Minibinder design against an OmpR-family response regulator: notes on side chains and their partners

The target is a DNA-binding response regulator of the OmpR family from Micromonosporaceae; the sequence may be one domain of it.

Target sequence: MNATANAPVVLIAEDDEDIRDLIAWKLEVAGFRTLHAGNGRTAVELAAEHQPDAAVLDITMPVMDGLEVCQNLRSERGTATIPVLMLSARVNESDIESGFGAGADDYLTKPFHPQELLRRLEGLLSASAG

Starting binder: QQEEEEEEYDEEAEEFEEYLRRKAREKIRRRREEGDDEDDTEKFVARAIERIMRKFQKFGQAWMAERARKEEELRLLQQ

Modelled complex:
Amino acid sequence: MNATANAPVVLIAEDDEDIRDLIAWKLEVAGFRTLHAGNGRTAVELAAEHQPDAAVLDITMPVMDGLEVCQNLRSERGTATIPVLMLSARVNESDIESGFGAGADDYLTKPFHPQELLRRLEGLLSASAG
Amino acid sequence: QQEEEEEEYDEEAEEFEEYLRRKAREKIRRRREEGDDEDDTEKFVARAIERIMRKFQKFGQAWMAERARKEEELRLLQQ
């Protein structure tokens, strides 16, 4: 039985390993498969190779930040439609505007409740799967 | 309501800790295969899990405090 073989795949791009594990745990318990990136370059490479069903991108990451990752995904035909949930440590409007300007579909500030992250991600997947 | 969210968060924290312990058991097996001192590895893992769980508790407390702050601000506006 490989019921999980058809599970949605979510790319998690977060340089804080503890937060990355928290997100991965919550999504895996909910039935998702996860791909993990500790920096933006790895995130772009994994997205291109695996074409995940959605991505959770932290804005602040080494090598390539989450805004650049989102812009790169949108510029490539194979990844241009991947729903993106952006994570931000700050609630200021300039970060939110930059995220949507880079093509993000939704936004969540840290700290967050894991259930809220799950709920928002499920909403993005539902809308795109239509 | 707020008390129910705290209980729900505590239950999730317990599940997350078990997840971390599973990952740690895999790490201990790998380091043992590399010949590392088992006592040092176990102490390192125990401290790491304690640190992560303390961080996660603070993360949840900050989230709850922000919600409480917003509710108090709304209450004061009603006076």
């Amino acid at each position: 039985m490989n019921a999980t073989a058809n599970a949605p795949v979510v790319l998690i791009a977060e340089d804080d390993e503890d937060i990355r594990d928290l997100i991965a745990w919550k999504l895996e318990v909910a039935g998702f498969r996860t791909l993990h990136a500790g920096n933006g370059r790895t995130a772009v490479e994994l997205a291109a190779e695996h074409q995940p069903d959605a991505a959770v991108l932290d804005i602040t990451m080494p090598v390539m930040d989450g805004l650049e990752v989102c812009q790169n995904l949108r510029s490539e035909r194979g990844t241009a439609t991947i729903p993106v949930l952006m994570l931000s440590a700050r609630v200021n409007e300039s970060d939110i505007e930059s995220g949507f300007g880079a093509g993000a579909d939704d936004y969540l500030t840290k700290p967050f409740h894991p259930q809220e992250l799950l709920r928002r991600l499920e909403g993005l997947l539902s809308a795109s799967a239509g | 309501q707020q008390e129910e969210e705290e209980e729900e968060y505590d239950e999730e924290a317990e599940e997350f800790e078990e997840y971390l312990r599973r990952k740690a058991r895999e790490k201990i097996r790998r380091r043992r295969e590399e010949g590392d001192d088992e006592d040092d590895t176990e102490k390192f893992v125990a401290r790491a899990i304690e640190r992560i769980m303390r961080k996660f508790q603070k993360f949840g407390q900050a989230w709850m405090a922000e919600r409480a702050r917003k509710e108090e601000e709304l209450r004061l506006l009603q006076q």

Nobody measured binding here: the structures and the outcomes described below are both computed by a structure prediction model.

1. The first round made two changes in the binder's helix 1, Tyr9 to Phe and Tyr19 to Trp. The pair far underperformed the incumbent, meaning the best design so far, in silico. In the incumbent, binder Tyr9 packed against target His113, while binder Tyr19 lay against target Asp21 and Trp25. The model could not place the variant reliably, so its new contacts cannot be read. Both replacements are aromatic like the originals, and nothing in the contacts explains so large a drop. The starting design stayed the incumbent.

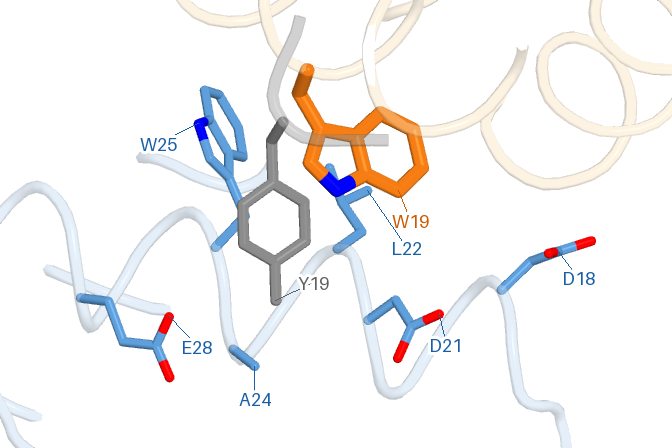
Binder Tyr19 to Trp, with the old side chain in gray, the new one in orange and target residues, among them Asp21, Trp25 and Glu28, in blue. In every panel, a dashed line is a polar contact in that particular model; the text counts only contacts that most of the models share.

2. This round paired Tyr19 to Leu in helix 1 with Phe59 to Tyr in helix 2. It is expected to reduce affinity greatly, and the starting design was kept. Binder Phe59 had been packing on target Ile19, Pro111 and Phe112, a largely nonpolar patch. The variant had no trustworthy pose. One plausible reason is that Tyr59 brings a polar hydroxyl to that patch, but the loss of an aromatic ring at position 19 could matter as much.

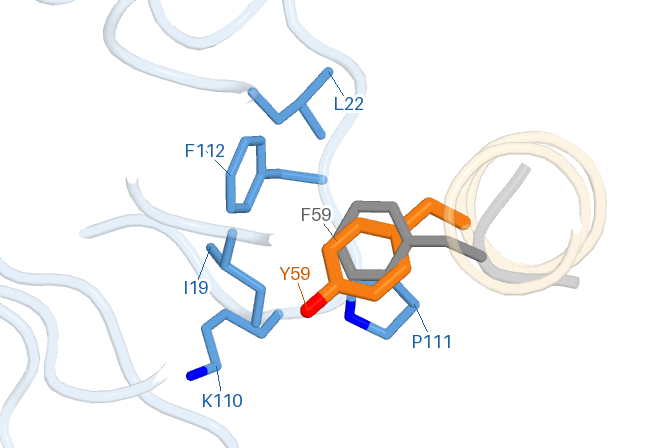
Binder Phe59 to Tyr, shown near target Ile19, Leu22, Pro111 and Phe112.

3. Next came Phe16 to Gly in helix 1 and Ile52 to Met in helix 2. In silico the variant fell far short of the incumbent, which did not change. Binder Phe16 had packed on target Asp21, Leu22 and Trp25, and binder Ile52 on target Asp18. Again the prediction settled on no dependable interface. Glycine has no side chain to fill the space of a phenyl ring, which probably hurt, although the round does not separate it from Met52.

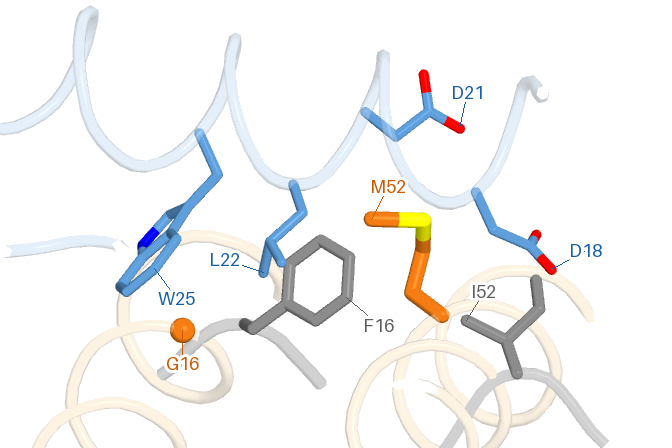
Binder Phe16 to Gly and Ile52 to Met, with target Asp18, Asp21, Leu22 and Trp25.

4. Phe16 was changed again, this time to Met, together with Phe56 to Gln in helix 2. The result was another large predicted loss, and the starting design remained in place. Binder Phe56 had packed on target Leu22 and Pro114, next to the area covered by Phe16. No contacts could be read from the variant with confidence. Glutamine is polar and poorly matched to two nonpolar neighbors, a likely contributor, yet Met16 may share the blame.

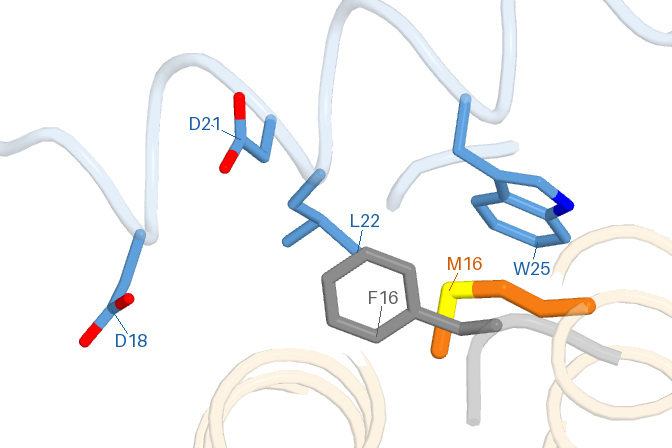
Binder Phe16 to Met, drawn with target Asp18, Asp21, Leu22 and Trp25.

5. Two basic residues of helix 2 were changed here, Arg51 to Lys and Lys55 to Glu. The design is expected to have much lower affinity than the incumbent, so neither change was kept. Binder Arg51 had formed a salt bridge with target Asp18, and binder Lys55 had bridged target Asp16 and Asp18. The model gave no reliable placement for the variant. Glu55 would set a negative charge facing two acidic residues, and repulsion is the natural inference; Lys51 at least keeps the positive charge.

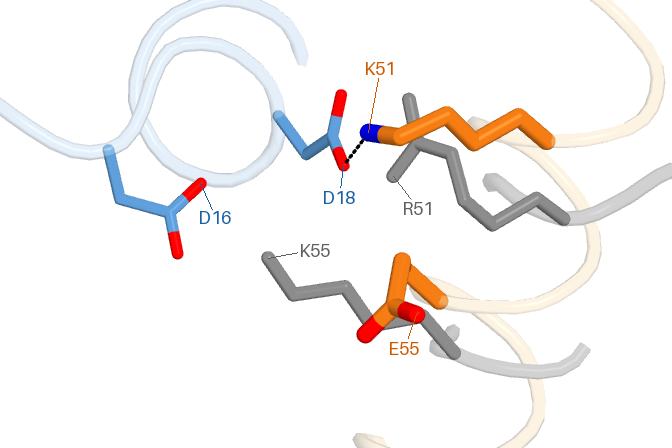
Binder Arg51 to Lys and Lys55 to Glu, beside target Asp16 and Asp18.

6. Three changes were combined: Tyr9 to Phe in helix 1, with Ile52 to Thr and Phe59 to Met in helix 2. This variant outperformed the starting design in silico and became the incumbent, carrying all three forward. Binder Phe9 packed on target His113 and also Pro114. Thr52 kept its contact with target Asp18 and added a hydrogen bond to it, while Met59 packed on target Leu22 and Pro111. Elsewhere, binder Tyr19 gained a hydrogen bond to target Glu28, but Lys23 and Arg51 lost salt bridges to target Asp21 and Asp18. A polar residue probably suits Asp18 better than isoleucine did, though the gain belongs to the trio.

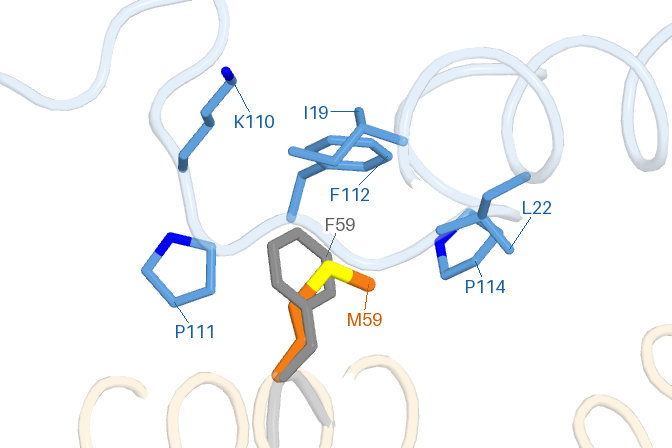
Binder Phe59 to Met, with target Ile19, Leu22, Pro111, Phe112 and Pro114 among the residues drawn.

7. The changes were Glu15 to Asp and Leu20 to Glu, both in helix 1. They are expected to reduce affinity strongly, and the incumbent from round 6 stood. Binder Asp15 still packed on target Trp25, as Glu15 had. Leu20 had made only marginal contact with target Asp21; Glu20 put a second negative charge close to it. Binder Lys23 regained its salt bridge with Asp21, which evidently did not compensate. Charge repulsion at position 20 is the likelier cause, but the pair was not split.

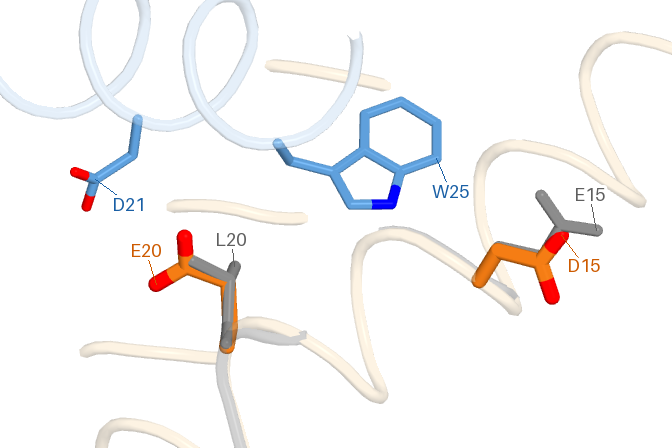
Binder Glu15 to Asp and Leu20 to Glu, near target Asp21 and Trp25.

8. Helix 1 then took three changes at once: Glu15 to Leu, Phe16 to Asp and Tyr19 to Lys. The variant did far worse than the incumbent in silico and was dropped. In the incumbent, all three positions packed on target Trp25, Phe16 also touched target Asp21 and Leu22, and Tyr19 held its hydrogen bond to target Glu28. The variant's own pose was too uncertain to interpret. Replacing a nonpolar ring with an acid near Asp21 is a reasonable suspect among the three.

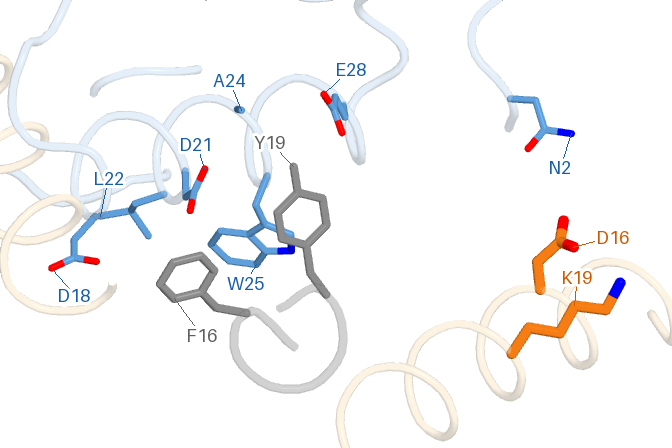
Binder Phe16 to Asp and Tyr19 to Lys, laid onto the earlier design's pose, with target Asp21, Leu22, Trp25 and Glu28 among the residues drawn.

9. Here Tyr19 became Leu in helix 1 and Phe56 became Val in helix 2. The variant underperformed in silico, by a plain margin, and the incumbent held. Binder Leu19 still packed on target Trp25 but lost the hydrogen bond to target Glu28. Val56 kept only a slight touch on target Leu22 and none on Pro114. Binder Glu12 picked up packing on target Lys26. Both new side chains are smaller than the old ones, so lost contact area probably explains the result, without showing which position cost more.

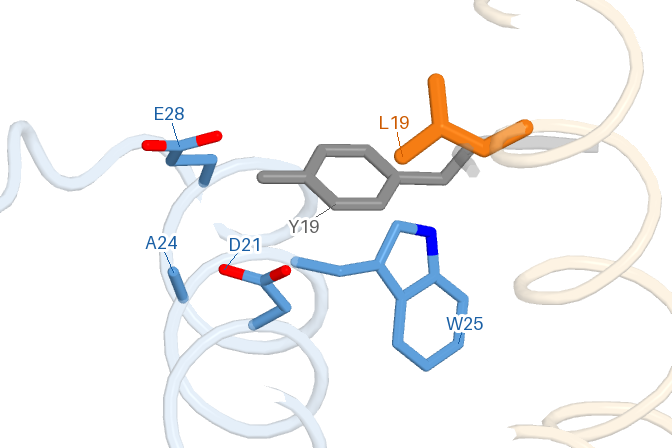
Binder Tyr19 to Leu, with target Asp21, Ala24, Trp25 and Glu28.

10. Tyr19 to Trp returned in this round, now on the round 6 background and alongside Thr52 to His in helix 2. The variant is expected to enhance affinity, and it became the incumbent with both changes. Binder Trp19 packed on target Ala24 and Trp25, giving up the hydrogen bond to Glu28. His52 hydrogen-bonded to and packed on both target Asp18 and Asp21, where Thr52 had reached only Asp18. Binder Lys23 now bridged target Glu28, and Arg51 bridged target Glu17 and packed on Asp18. The added polar contacts to acidic residues may account for the gain, but the two changes were not tested apart.

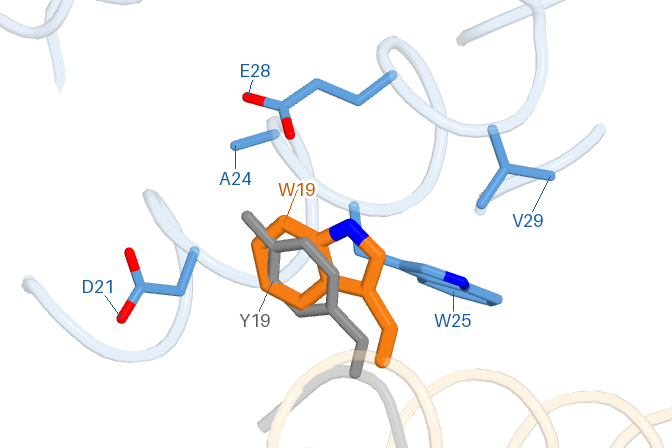
Binder Tyr19 to Trp, with target Asp21, Ala24, Trp25, Glu28 and Val29.

11. The next set was Glu12 to Gln in helix 1, plus Met59 to Tyr and Trp63 to His in helix 2. It far underperformed the incumbent in silico, which remained the round 10 design. Binder Gln12 still packed on target Trp25 but exchanged its salt bridge with target Lys26 for a hydrogen bond. Tyr59 gained target Ile19 and lost Pro114. His63 kept only a trace of contact with target Pro111, where Trp63 had packed on Pro111, Phe112 and His113. That shrinkage is the most visible loss, though three changes were made together.

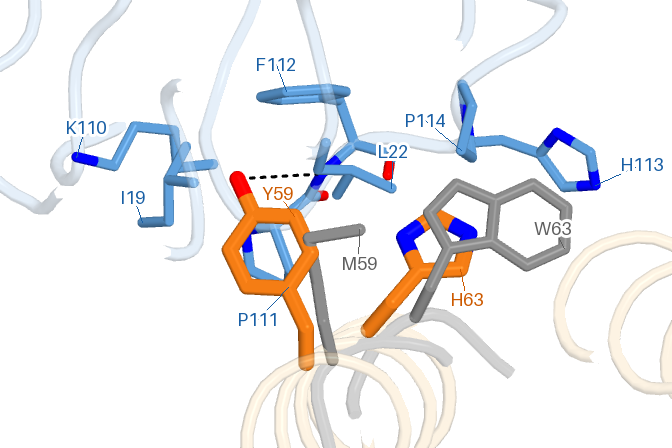
Binder Met59 to Tyr and Trp63 to His, with target Ile19, Leu22, Pro111, Phe112, His113 and Pro114 among those drawn.

12. Glu8 to Thr in helix 1 was joined to Trp63 to Gln in helix 2. A large drop in affinity is expected, and the incumbent was unchanged. Position 8 made only a fringe contact with target His113 before and after. Binder Gln63 held on to target Pro111 and His113 but lost Phe112, while Lys55 and Met59 lost packing on target Ile19 and Pro114. Gln63 lacks the large aromatic surface of tryptophan, which is the likelier source of the loss.

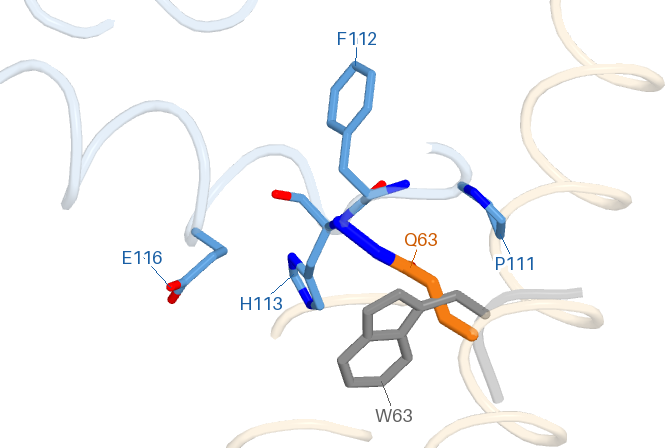
Binder Trp63 to Gln, with target Pro111, Phe112, His113 and Glu116.

13. Two changes fell near the binder's start: Gln1 to Ser in the leading loop and Glu5 to Asp in helix 1. The variant outperformed the incumbent in silico and replaced it, carrying both forward. Neither position had a lasting contact with the target, before or after. The interface therefore offers no explanation, and the round cannot say which change helped.

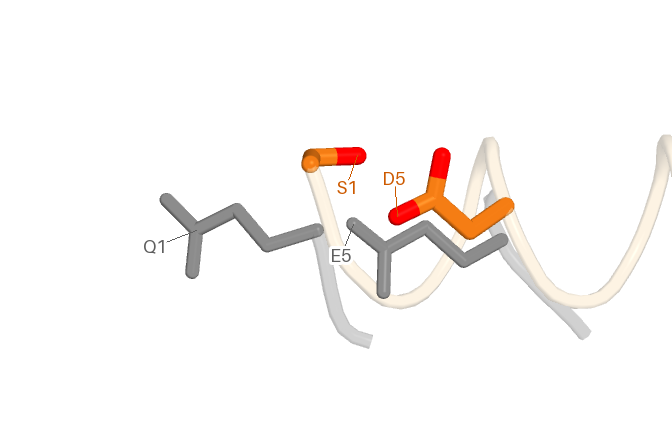
Binder Gln1 to Ser and Glu5 to Asp, with no target residue close enough to be drawn.

14. Helix 1 received Gln2 to Leu, Glu12 to Asp and Phe16 to Leu. The trio is expected to reduce affinity, and the round 13 design stayed. Position 2 touched nothing on the target. Binder Asp12 preserved both the packing on target Trp25 and the salt bridge with Lys26. Leu16 kept Trp25 but lost target Asp21 and Leu22, and binder His52 lost its hydrogen bond to Asp21. The smaller, nonaromatic Leu16 is the probable weak point.

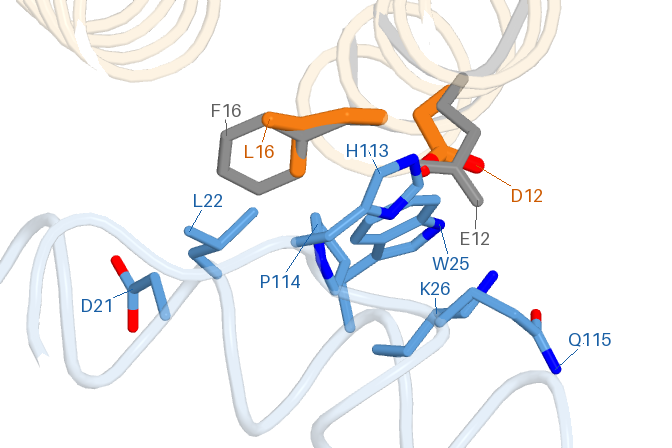
Binder Glu12 to Asp and Phe16 to Leu, with target Asp21, Leu22, Trp25 and Lys26 among those drawn.

15. This round combined Glu12 to Ser in helix 1 with Arg51 to Lys and Trp63 to Thr in helix 2. It fell far below the incumbent in silico, and none of it was kept. Binder Ser12 still packed on target Trp25 but had no salt bridge with Lys26. Lys51 kept target Asp18 and lost Glu17. Thr63 merely grazed target Pro111, Phe112 and His113. Thr63 is much smaller than tryptophan, which probably contributed, but every change here gave something up.

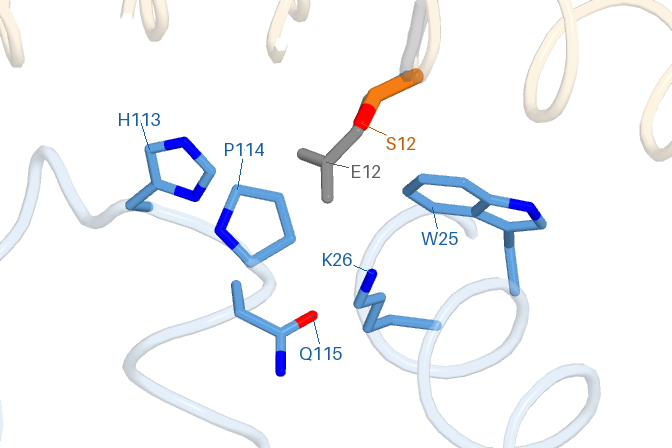
Binder Glu12 to Ser, with target Trp25, Lys26, His113, Pro114 and Gln115.

16. The changes were Glu8 to Asp and Phe9 to Tyr in helix 1, and Arg51 to Glu in helix 2. Together they underperformed in silico, and the incumbent stayed. Binder Asp8 formed a hydrogen bond to target His113, and Tyr9 packed on His113 and Pro114 just as Phe9 had. Glu51, by contrast, had no steady partner, where Arg51 had bridged target Glu17 and Asp18. An acid facing two acids is the likely problem.

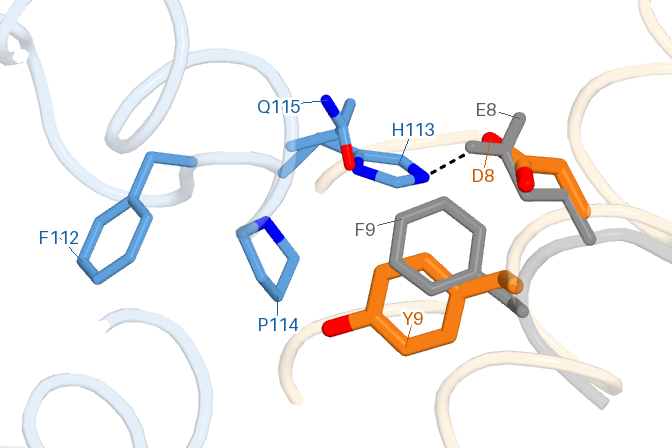
Binder Glu8 to Asp and Phe9 to Tyr, near target Phe112, His113, Pro114 and Gln115.

17. Gln2 to Leu and Glu12 to Asp came back, this time with Trp63 to Tyr in helix 2. The variant performed about level with the incumbent in silico, so the incumbent was retained. Binder Asp12 again kept target Trp25 and Lys26, and Tyr63 still packed on target Pro111, Phe112 and His113. An aromatic ring seems to be enough at position 63. Since Leu2 and Asp12 were also in round 14, this near-tie makes Leu16 the stronger suspect there, unless Tyr63 masked a cost.

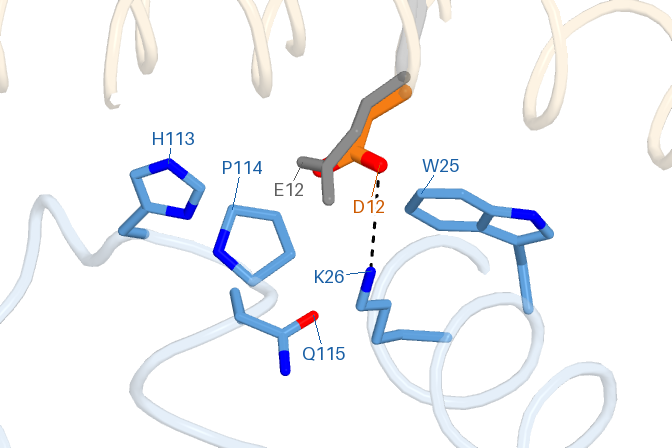
Binder Glu12 to Asp, with target Trp25, Lys26, His113, Pro114 and Gln115.

18. Lys55 to Glu and Phe56 to Leu were made side by side in helix 2. The variant is expected to reduce affinity, and the incumbent was not replaced. Binder Glu55 still packed on target Asp18 but lost its salt bridges to Asp16 and Asp18 and its contact with Ile19. Leu56 kept target Leu22 and lost Pro114. The reversed charge beside two aspartates offers the simplest reason, with the smaller Leu56 a possible partner in it.

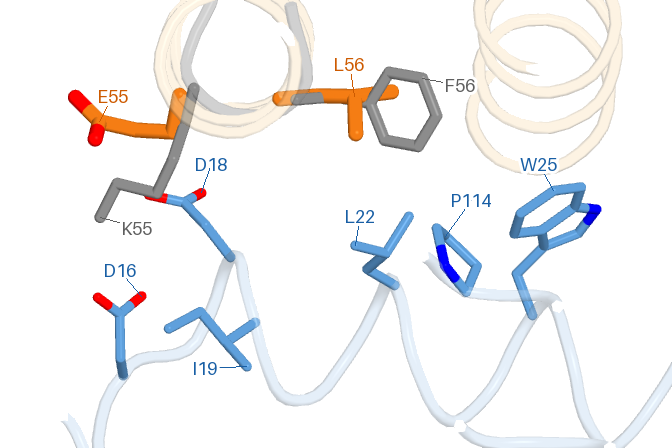
Binder Lys55 to Glu and Phe56 to Leu, with target Asp16, Asp18, Ile19, Leu22 and Pro114 among those drawn.

The best design overall was therefore the one from round 13, predicted to be far better than the start. It carries Ser1, Asp5, Phe9, Trp19, His52 and Met59.

Final binder: SQEEDEEEFDEEAEEFEEWLRRKAREKIRRRREEGDDEDDTEKFVARAIERHMRKFQKMGQAWMAERARKEEELRLLQQ

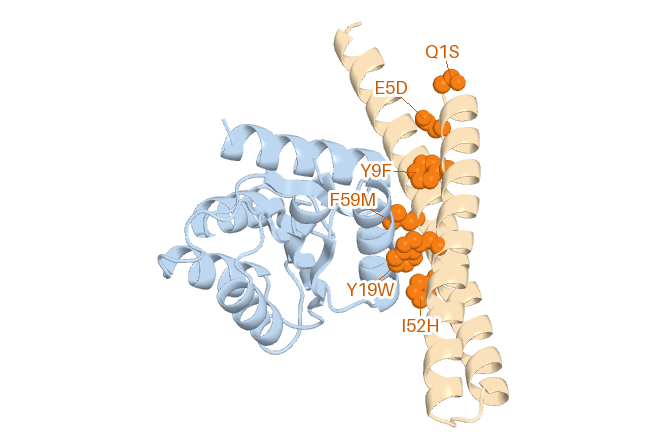
The whole final complex, target in pale blue and binder in pale orange, with side chains that differ from the start as orange spheres.

What this target wants from a binder, as far as the predictions go, is a nonpolar, largely aromatic core flanked by well-placed charge. They favor Phe16 and Phe56 around target Leu22, since every replacement tried at either position sat in a losing round. At position 63 they favor a large aromatic: Trp or Tyr held up, while His, Gln and Thr all appeared in heavy losses. Met59 is favored over Phe, and Tyr59 appeared only in losing rounds.

Opposite target Asp16, Glu17 and Asp18, the predictions favor Arg51 and Lys55. Acids there are best avoided, and even Lys51 came only with losses. Position 52 seems to want a polar side chain, with His the best found. Near target Lys26, position 12 favors an acid, Glu or Asp; Gln and Ser fared badly in company. Position 20 should probably not carry a negative charge near target Asp21.

Some lessons stay open. Trp19 lost in round 1 and won in round 10, so its value appears to depend on its surroundings, though Leu and Lys never succeeded there. Phe9 has a similarly mixed history. The gain from Ser1 and Asp5 has no visible cause at the interface. Because changes always came in groups, each of these preferences is best treated as a hypothesis to test one residue at a time.